Refining a minibinder against ribosomal protein uS7B

The starting design is an 85-residue minibinder that lays two helices against small ribosomal subunit protein uS7B from Aquifex aeolicus. All structures and outcomes here are computed, and only experiments could confirm them.

Target sequence: MPRKGPVPPREIPPDPKYGDVLVQKLINKVMKDGKKSVAEWIVYTALEEAAKEVNMHPVELLHKVIEKLKPEWEVRPRRVGGATYQVPIEVPERRQISLAIKWLVQAARERPRGRGQYTMIERLKAELLDALNERGGAYKKKEETHRMAHANMVFSHFRW

Starting design: MSEEDFEEGIELLKEMGKTARKIVKKYLKEGKKEEVKETLQGFFKFAKKFKDKEIKEGGDEEKVRKEFKKKFQDLFEELEKLEKE

In silico complex, binder last:
Amino acid sequence: MPRKGPVPPREIPPDPKYGDVLVQKLINKVMKDGKKSVAEWIVYTALEEAAKEVNMHPVELLHKVIEKLKPEWEVRPRRVGGATYQVPIEVPERRQISLAIKWLVQAARERPRGRGQYTMIERLKAELLDALNERGGAYKKKEETHRMAHANMVFSHFRW
Amino acid sequence: MSEEDFEEGIELLKEMGKTARKIVKKYLKEGKKEEVKETLQGFFKFAKKFKDKEIKEGGDEEKVRKEFKKKFQDLFEELEKLEKE
């Protein structure tokens, strides 16, 4: 076969328990210091406990949460003719997933330690359930991203 | 503005226009008609200011207006129609 142009980016291998790429992306984002088995324990336990609470399959739960957290548009800087503009643009699908997972893990880590939210398992479970119900830190970040893009569309002409 | 900078500005406006359409469609579904108007007015004013800047900074006015019409007429008409709904 003749040589082709650039190879598209490959998806990462799926997780070993459910065979799901999103679950693996979540494990990778939770992982610290290469401690893969610790990250797997955290993610599987949080997903499975959250899924049991809402009578859902753990993979189905994660996919529904990610759909709620994916931003459709965001503000990006763009340089044109020496000027930099804050421009509302559509978010590509691959980046939408990356941001959703980033916000989910970041929001879980930022939850205050307290009753029922001491461990990362408990915090991730809480964030998953909150996001499913359109609440919590990750969902607020998605909503803020959309509001900033809208505001920049409405008021972009004032930057001249 | 160089020819390359003008083309980059055109691409920027295309992206903003697609985003404006998506935002407007969501606000229409939510019954937020004032937010639809605000979104479209902001985009149209920004597009006009970009066009006027290119003309002022030495662009050929007829060429710039022709390129804007060619590239954006269908999008602008679509968005104006949505604004009236």

Binder helix 1 runs along the target's strands, from D5 near target G81 to K26, which forms a salt bridge with target E72. Helix 2 lies against the target's helical residues H150, M153 and V154 and its tail, which ends at W160. Throughout, residues numbered 53 or below are the binder's, and those numbered 72 or above are the target's. Each variant is built from and compared with the template, the best design so far.

The first variant carries L12->V and I23->M, both in helix 1. L12 rests against target R78 and V87, and I23 against W73. The variant ranks far higher and becomes the template. V12 keeps the same partners, while M23 reaches A149 and M153 as well as W73. Binder Y27 and E38 also take over from T39 in hydrogen bonding to H150. The long, flexible methionine plausibly fills space between the target's strand and helix, though the two mutations cannot be credited separately.

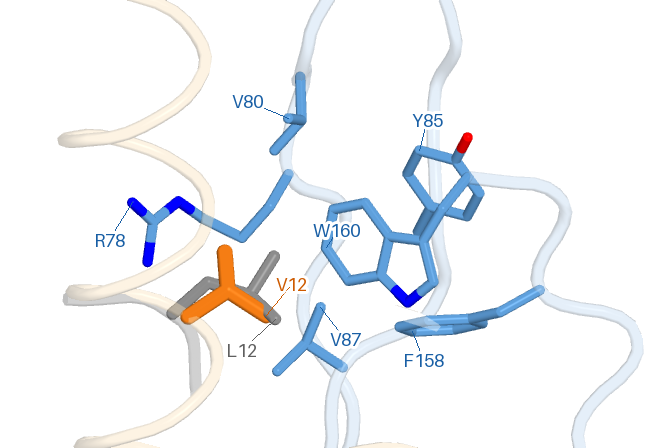
L12->V near target R78 and V87, with the old side chain in gray, the new one in orange and target residues in blue. Here and below, any dashes link polar atoms that lie close in one sampled model; a bond that most other predictions lack is treated as absent in the text.

Next come T19->A in helix 1 and K49->F in helix 2. T19 touches W73, P88, I89 and M153 and hydrogen bonds to the backbone of P88 and E90, whereas K49 only grazes F158 and W160. The ranking hardly moves, so the template stays. A19 touches just P88 and I89, and F49 meets W160 as binder F50 loses it. The threonine's hydrogen bonds may be worth little, perhaps because a hydroxyl must shed water to make them.

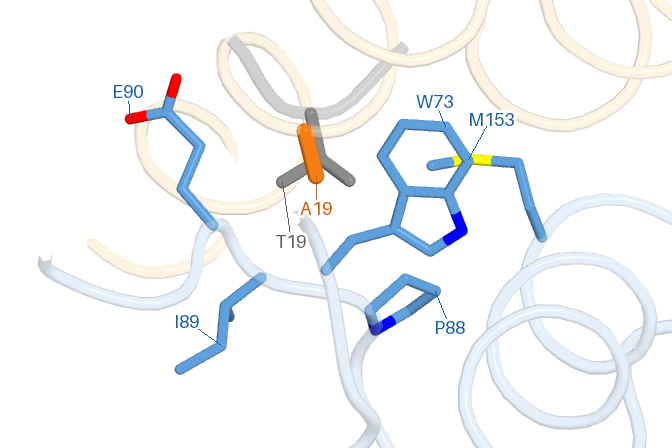
T19->A among target W73, P88, I89, E90 and M153.

In helix 2, E35->V changes a residue lying against target H150, and F43->V one that skims M153. This pair ranks far lower. V35 has no lasting contact, V43 still only skims M153, and the binder shifts, separating its M23 from A149. The phenylalanine may support the binder's own fold, and valine is a poor helix former, so either mutation could disturb the fit.

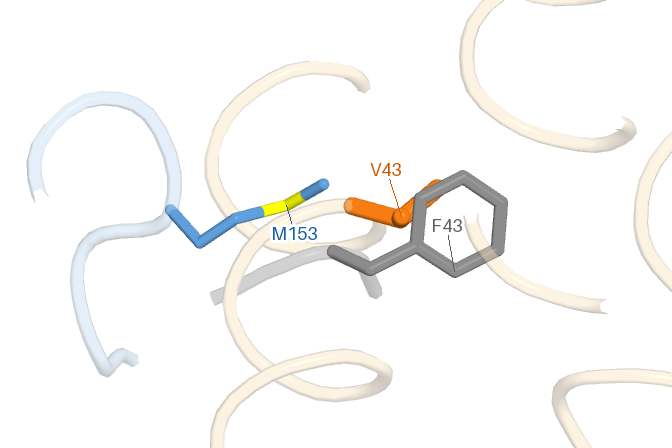
F43->V beside target M153.

E15->D shortens the helix 1 side chain that forms a salt bridge with R78, while F50->W enlarges a helix 2 ring that sits against W160. The variant ranks level with the template and is not kept. D15 preserves the salt bridge, suggesting that charge matters more than length here. W50 finds no stable partner, and binder F46 and K53 also lose W160, at little apparent cost.

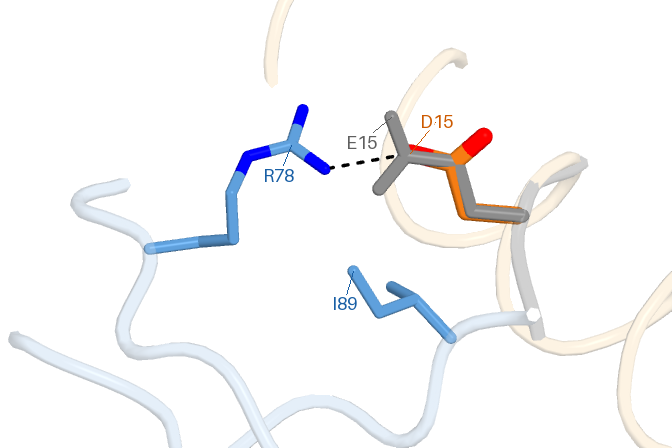
E15->D with target R78 and I89.

Two helix 1 mutations follow, V12->P and A20->L. V12 contacts R78 and V87, and A20 faces M153. The result ranks far worse. P12 touches V80 and Y85 instead, while L20 stays on M153. Proline lacks the backbone hydrogen that a helix needs and probably distorts this one, although leucine could also crowd a spot suited to alanine.

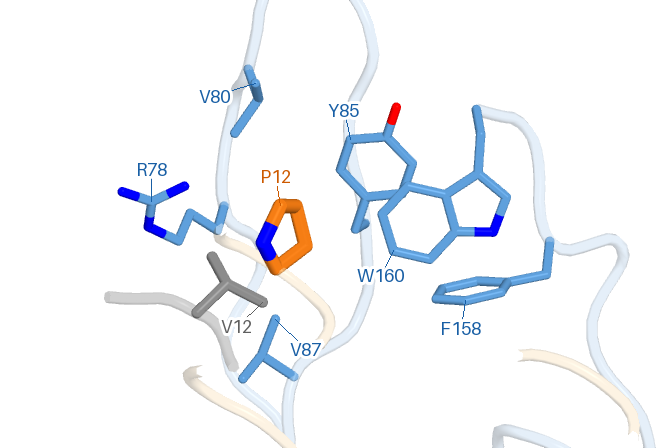
V12->P near target R78, V80, Y85 and V87.

T19->H puts a ring where threonine nestles among W73, P88, I89 and M153, and F46->Y adds a hydroxyl to the helix 2 ring against F158 and W160. Together they rank far lower. The binder can no longer be placed reliably, so there are no new contacts to read. Histidine may be too bulky for this enclosed site, but the tyrosine cannot be ruled out.

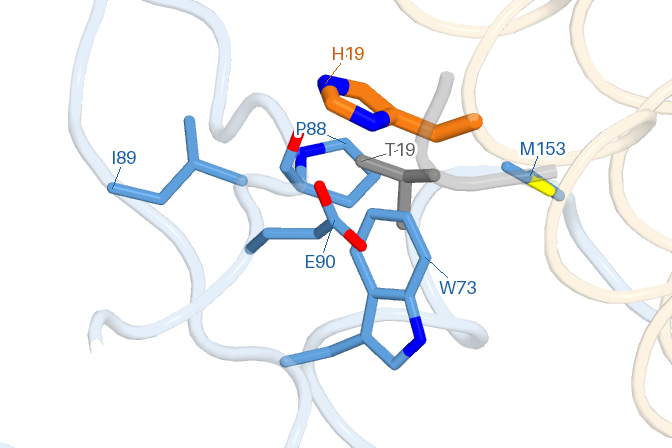
T19->H with target W73, P88, I89, E90 and M153.

K18->R in helix 1 is combined with T39->V and K49->F in helix 2. All three old residues make only glancing contact: K18 with E90, T39 with H150, M153 and V154, and K49 with F158 and W160. The variant ranks about the same, and the template stands. R18 forms a salt bridge with E90, V39 settles on M153, and F49 meets Y85 and W160. Meanwhile binder F46, F50 and K53 all lose W160, so gains and losses may cancel.

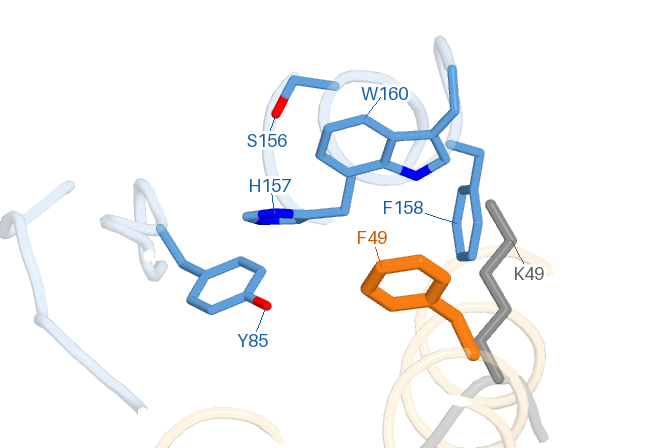
K49->F near target Y85, F158 and W160.

Another variant pairs K49->F with F44->L, also in helix 2. K49 brushes the target's tail, and F44 has no regular contact with the target. Again the rank is essentially unchanged and neither mutation is kept. L44 stays off the interface, while F49 takes W160 from binder F46, F50 and K53. A ring at position 49 seems to compete for a surface that its neighbors already cover.

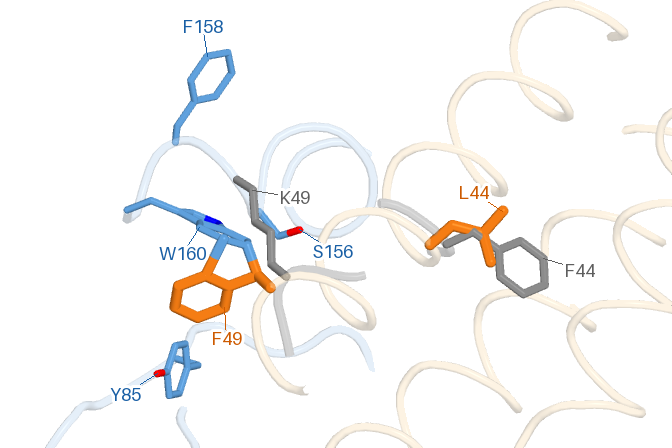
K49->F and F44->L with target Y85, S156, F158 and W160.

D5->T, near the start of helix 1, now joins T19->A and T39->V. D5 lightly touches V80 and G81, T19 hydrogen bonds to the backbone of P88 and E90, and T39 grazes H150, M153 and V154. This combination ranks higher and becomes the template. T5 lies against V80 and G81, A19 against I89, and V39 against M153. Binder K18 also gains E90, and F43 gains M153. Less polar side chains probably suit these largely hydrophobic surfaces. The mutations at 19 and 39 appear earlier in neutral variants, but alongside K49->F, so the gain cannot be assigned to T5 alone.

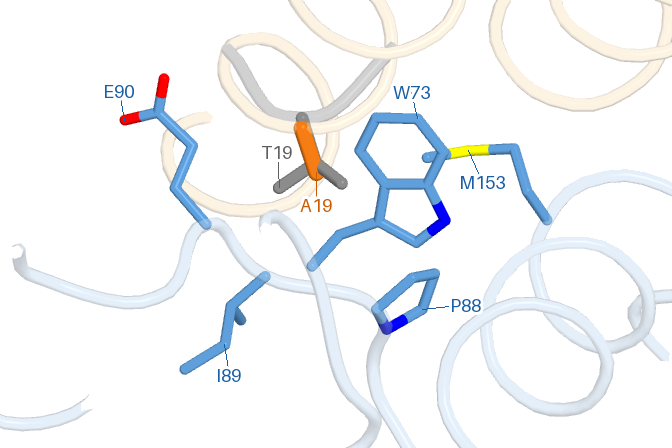
T19->A facing target I89, with W73, P88, E90 and M153 nearby.

The new template receives K18->R, F43->V and K53->R. K18 touches E90, F43 touches M153, and K53 in helix 2 leans on W160 and hydrogen bonds to its backbone. The variant ranks worse. All three replacements keep those contacts, and binder V12 loses V80, which explains little. Since both lysine swaps preserve charge, removal of the ring at 43 is the likelier cause.

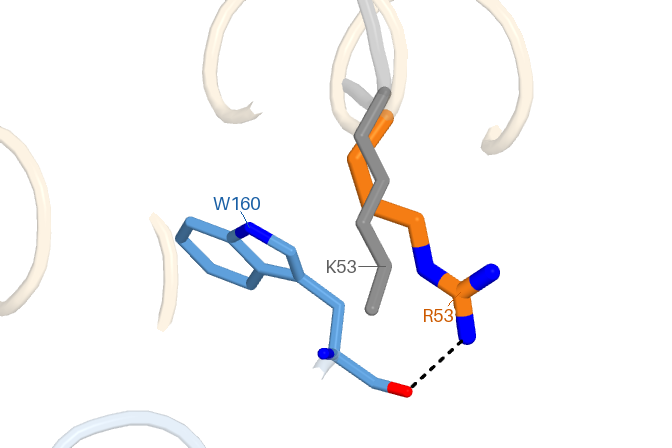
K53->R beside target W160.

E8->V replaces a helix 1 residue that touches V80 and hydrogen bonds to the G81 backbone, and F46->L replaces the ring against F158 and W160. The two designs rank about equally, so the template is retained. V8 only skims R78, R79 and V80, and binder T5 and V12 lose V80. L46 contacts S156 and F158 and makes a backbone hydrogen bond to W160, which binder L13 now reaches. The tail appears able to adapt to another hydrophobic shape, possibly offsetting the looser start of helix 1.

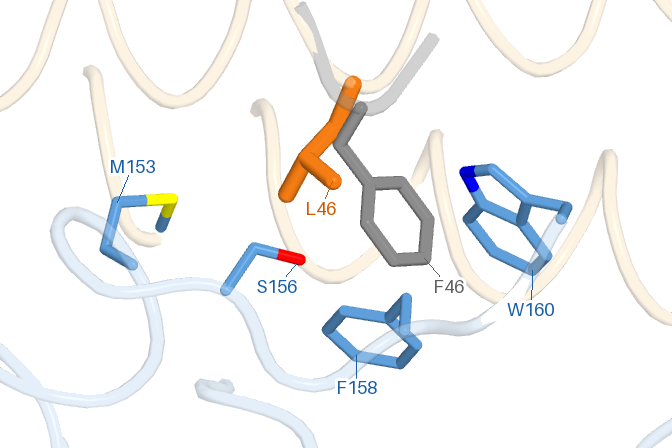
F46->L among target M153, S156, F158 and W160.

E38->L and F43->I both face the target's helix, where E38 hydrogen bonds to H150 and touches V154, and F43 rests on M153. The variant ranks far worse, and no dependable binding arrangement emerges. Leucine cannot supply the hydrogen bond and isoleucine lacks the ring's broad surface, so either loss could matter.

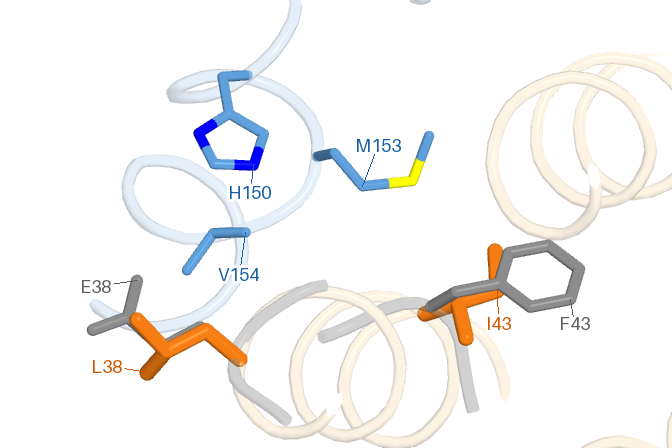
E38->L and F43->I with target H150, M153 and V154.

Along helix 1, E8->D, E15->L and K18->P arrive together. E8 contacts V80 and G81, E15 pairs with R78 and touches I89, and K18 lies against E90. This design ranks far below the template, and its position on the target is uncertain. A mid-helix proline and the removal of the charge facing R78 are both plausible causes.

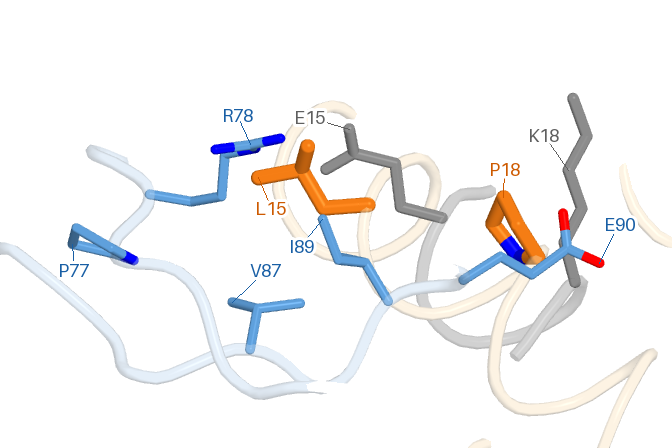
E15->L and K18->P, laid onto the template's pose, near target R78, I89 and E90.

In helix 2, E38->D shortens the side chain that reaches H150 and V154, and F50->P removes a ring from W160. The pair ranks lower. D38 still touches V154 but loses the hydrogen bond to H150. P50 hardly reaches W160, which leaves binder K53 and meets F6 and I10. Aspartate is probably too short for the histidine, and proline may deform the helix.

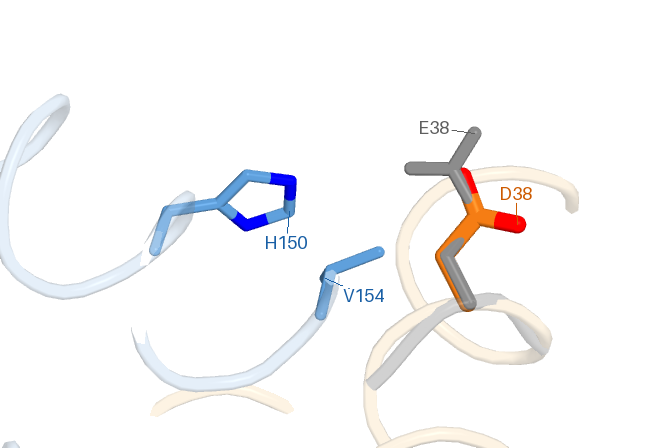
E38->D beside target H150 and V154.

V12->I, E15->R and A19->L alter successive turns of helix 1. V12 touches R78, V80 and V87, E15 makes the salt bridge to R78, and A19 sits on I89. The variant ranks far lower. I12 keeps R78 but trades the valines for F158, R15 puts a positive charge close to R78, and binder T5 and E8 lose V80. Charge repulsion is a likely cause. L19 adds W73, P88 and M153, a reminder that a residue can gain contacts while the design loses rank.

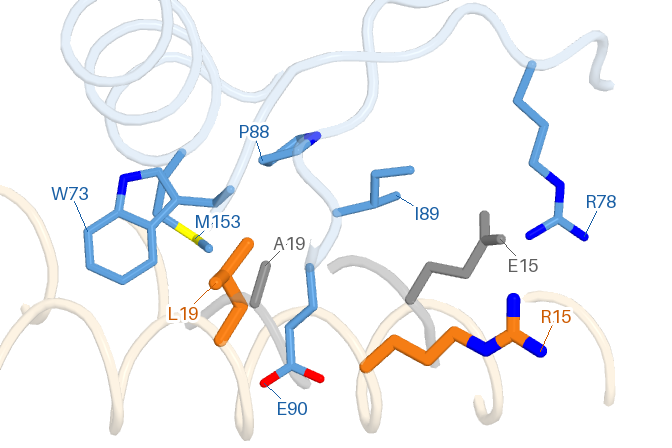
A19->L and E15->R with target W73, R78, P88, I89 and M153.

The next mutations are V12->T, M16->L and K53->W. In helix 1, V12 contacts R78, V80 and V87, and M16 contacts V87, P88 and M153; in helix 2, K53 holds W160. The outcome is a worse rank. T12 and L16 keep their partners, and T12 adds a hydrogen bond to the R79 backbone. W53, however, leaves W160 for G81, and binder F46 and F50 replace T5 and E8 on V80. This rearrangement may cost more than the new bond returns.

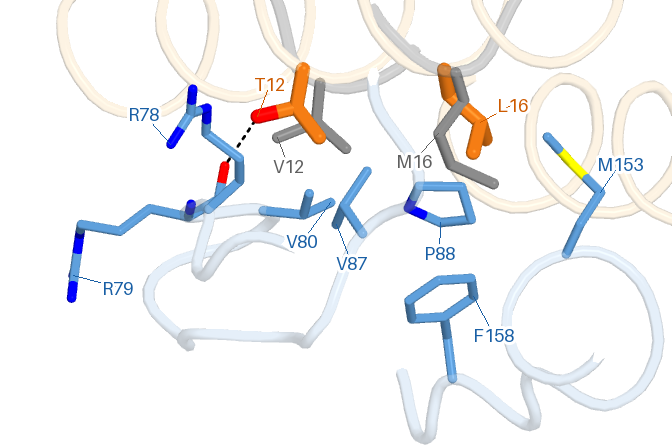
V12->T and M16->L near target R78, R79, V80, V87, P88 and M153.

E8->Y and Y27->Q lie toward opposite ends of helix 1. E8 engages V80 and G81, while Y27 spans W73 and H150 and hydrogen bonds to the latter. With both changed, the design ranks far worse. Y8 moves to R79, and binder T5 loses V80 and G81. Q27 keeps the hydrogen bond without the ring's packing. Since position 8 accepts valine in a neutral variant, the missing ring at 27 is a reasonable suspect, though a bulky Y8 could also interfere.

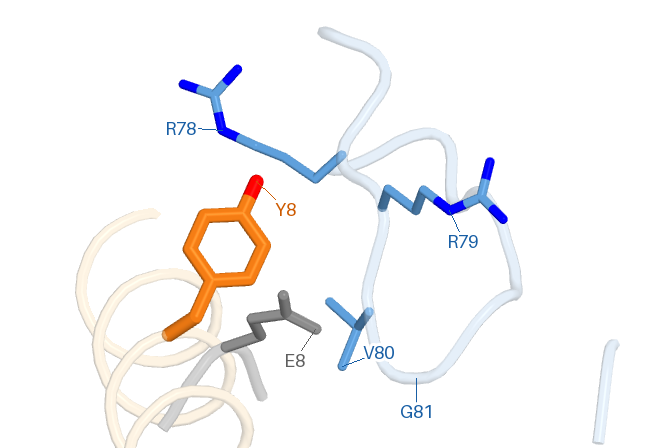
E8->Y beside target R78, R79, V80 and G81.

V39->T and F43->E put polar groups at two helix 2 positions that rest on M153. The variant ranks lower. T39 maintains its contact, but E43 only grazes the methionine. A charged group is probably a poor partner for this hydrophobic side chain, and restoring threonine may add to the cost.

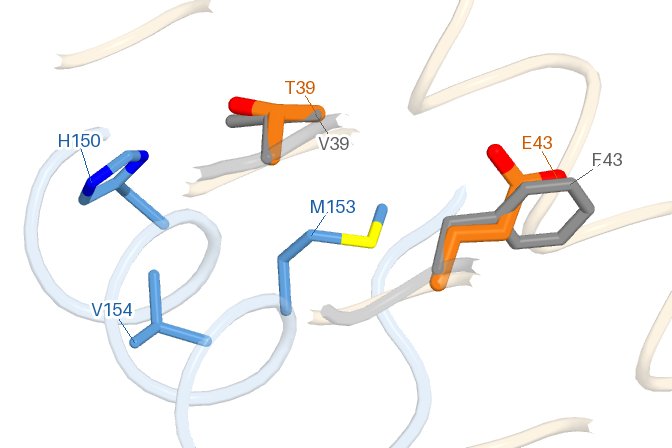
V39->T and F43->E with target H150, M153 and V154.

The best design overall carries D5->T, L12->V, T19->A, I23->M and T39->V. It ranks far higher than the starting design, and its interface is predicted with confidence.

Final design: MSEETFEEGIEVLKEMGKAARKMVKKYLKEGKKEEVKEVLQGFFKFAKKFKDKEIKEGGDEEKVRKEFKKKFQDLFEELEKLEKE

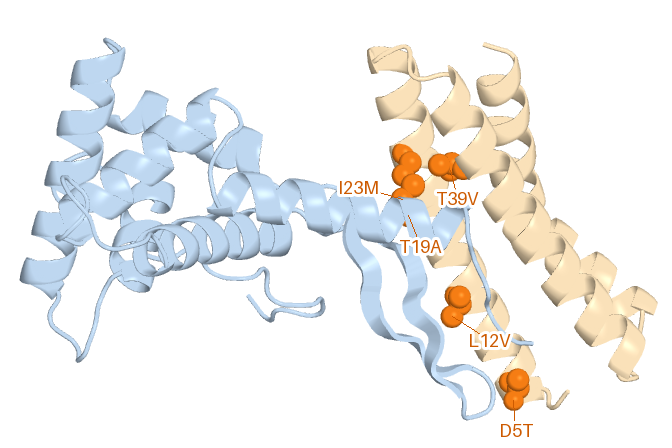
The final complex, with the target in pale blue, the binder in pale orange and the side chains that differ from the start as orange spheres.

The predictions favor a binder that surrounds target M153 with hydrophobic side chains: M16, A20, M23, V39 and F43, with the long M23 also reaching W73 and A149. Along the target's strands and the adjoining loop, they favor compact residues, namely T5, V12 and A19. Aromatic rings appear useful at 27 and 43, and every variant that replaces F43 ranks lower. Around this core, the favored polar groups are an acid at 15 for target R78 and a glutamate at 38 long enough to reach H150. Because the mutations come in groups, these individual preferences remain inferences.

Contacts with the target's tail seem more adaptable, but new aromatic side chains at 49 or 50 bring no predicted gain in binding. The predictions argue against proline within either helix, a positive charge facing R78, bulky residues at 19, and smaller or charged replacements for the ring at 43.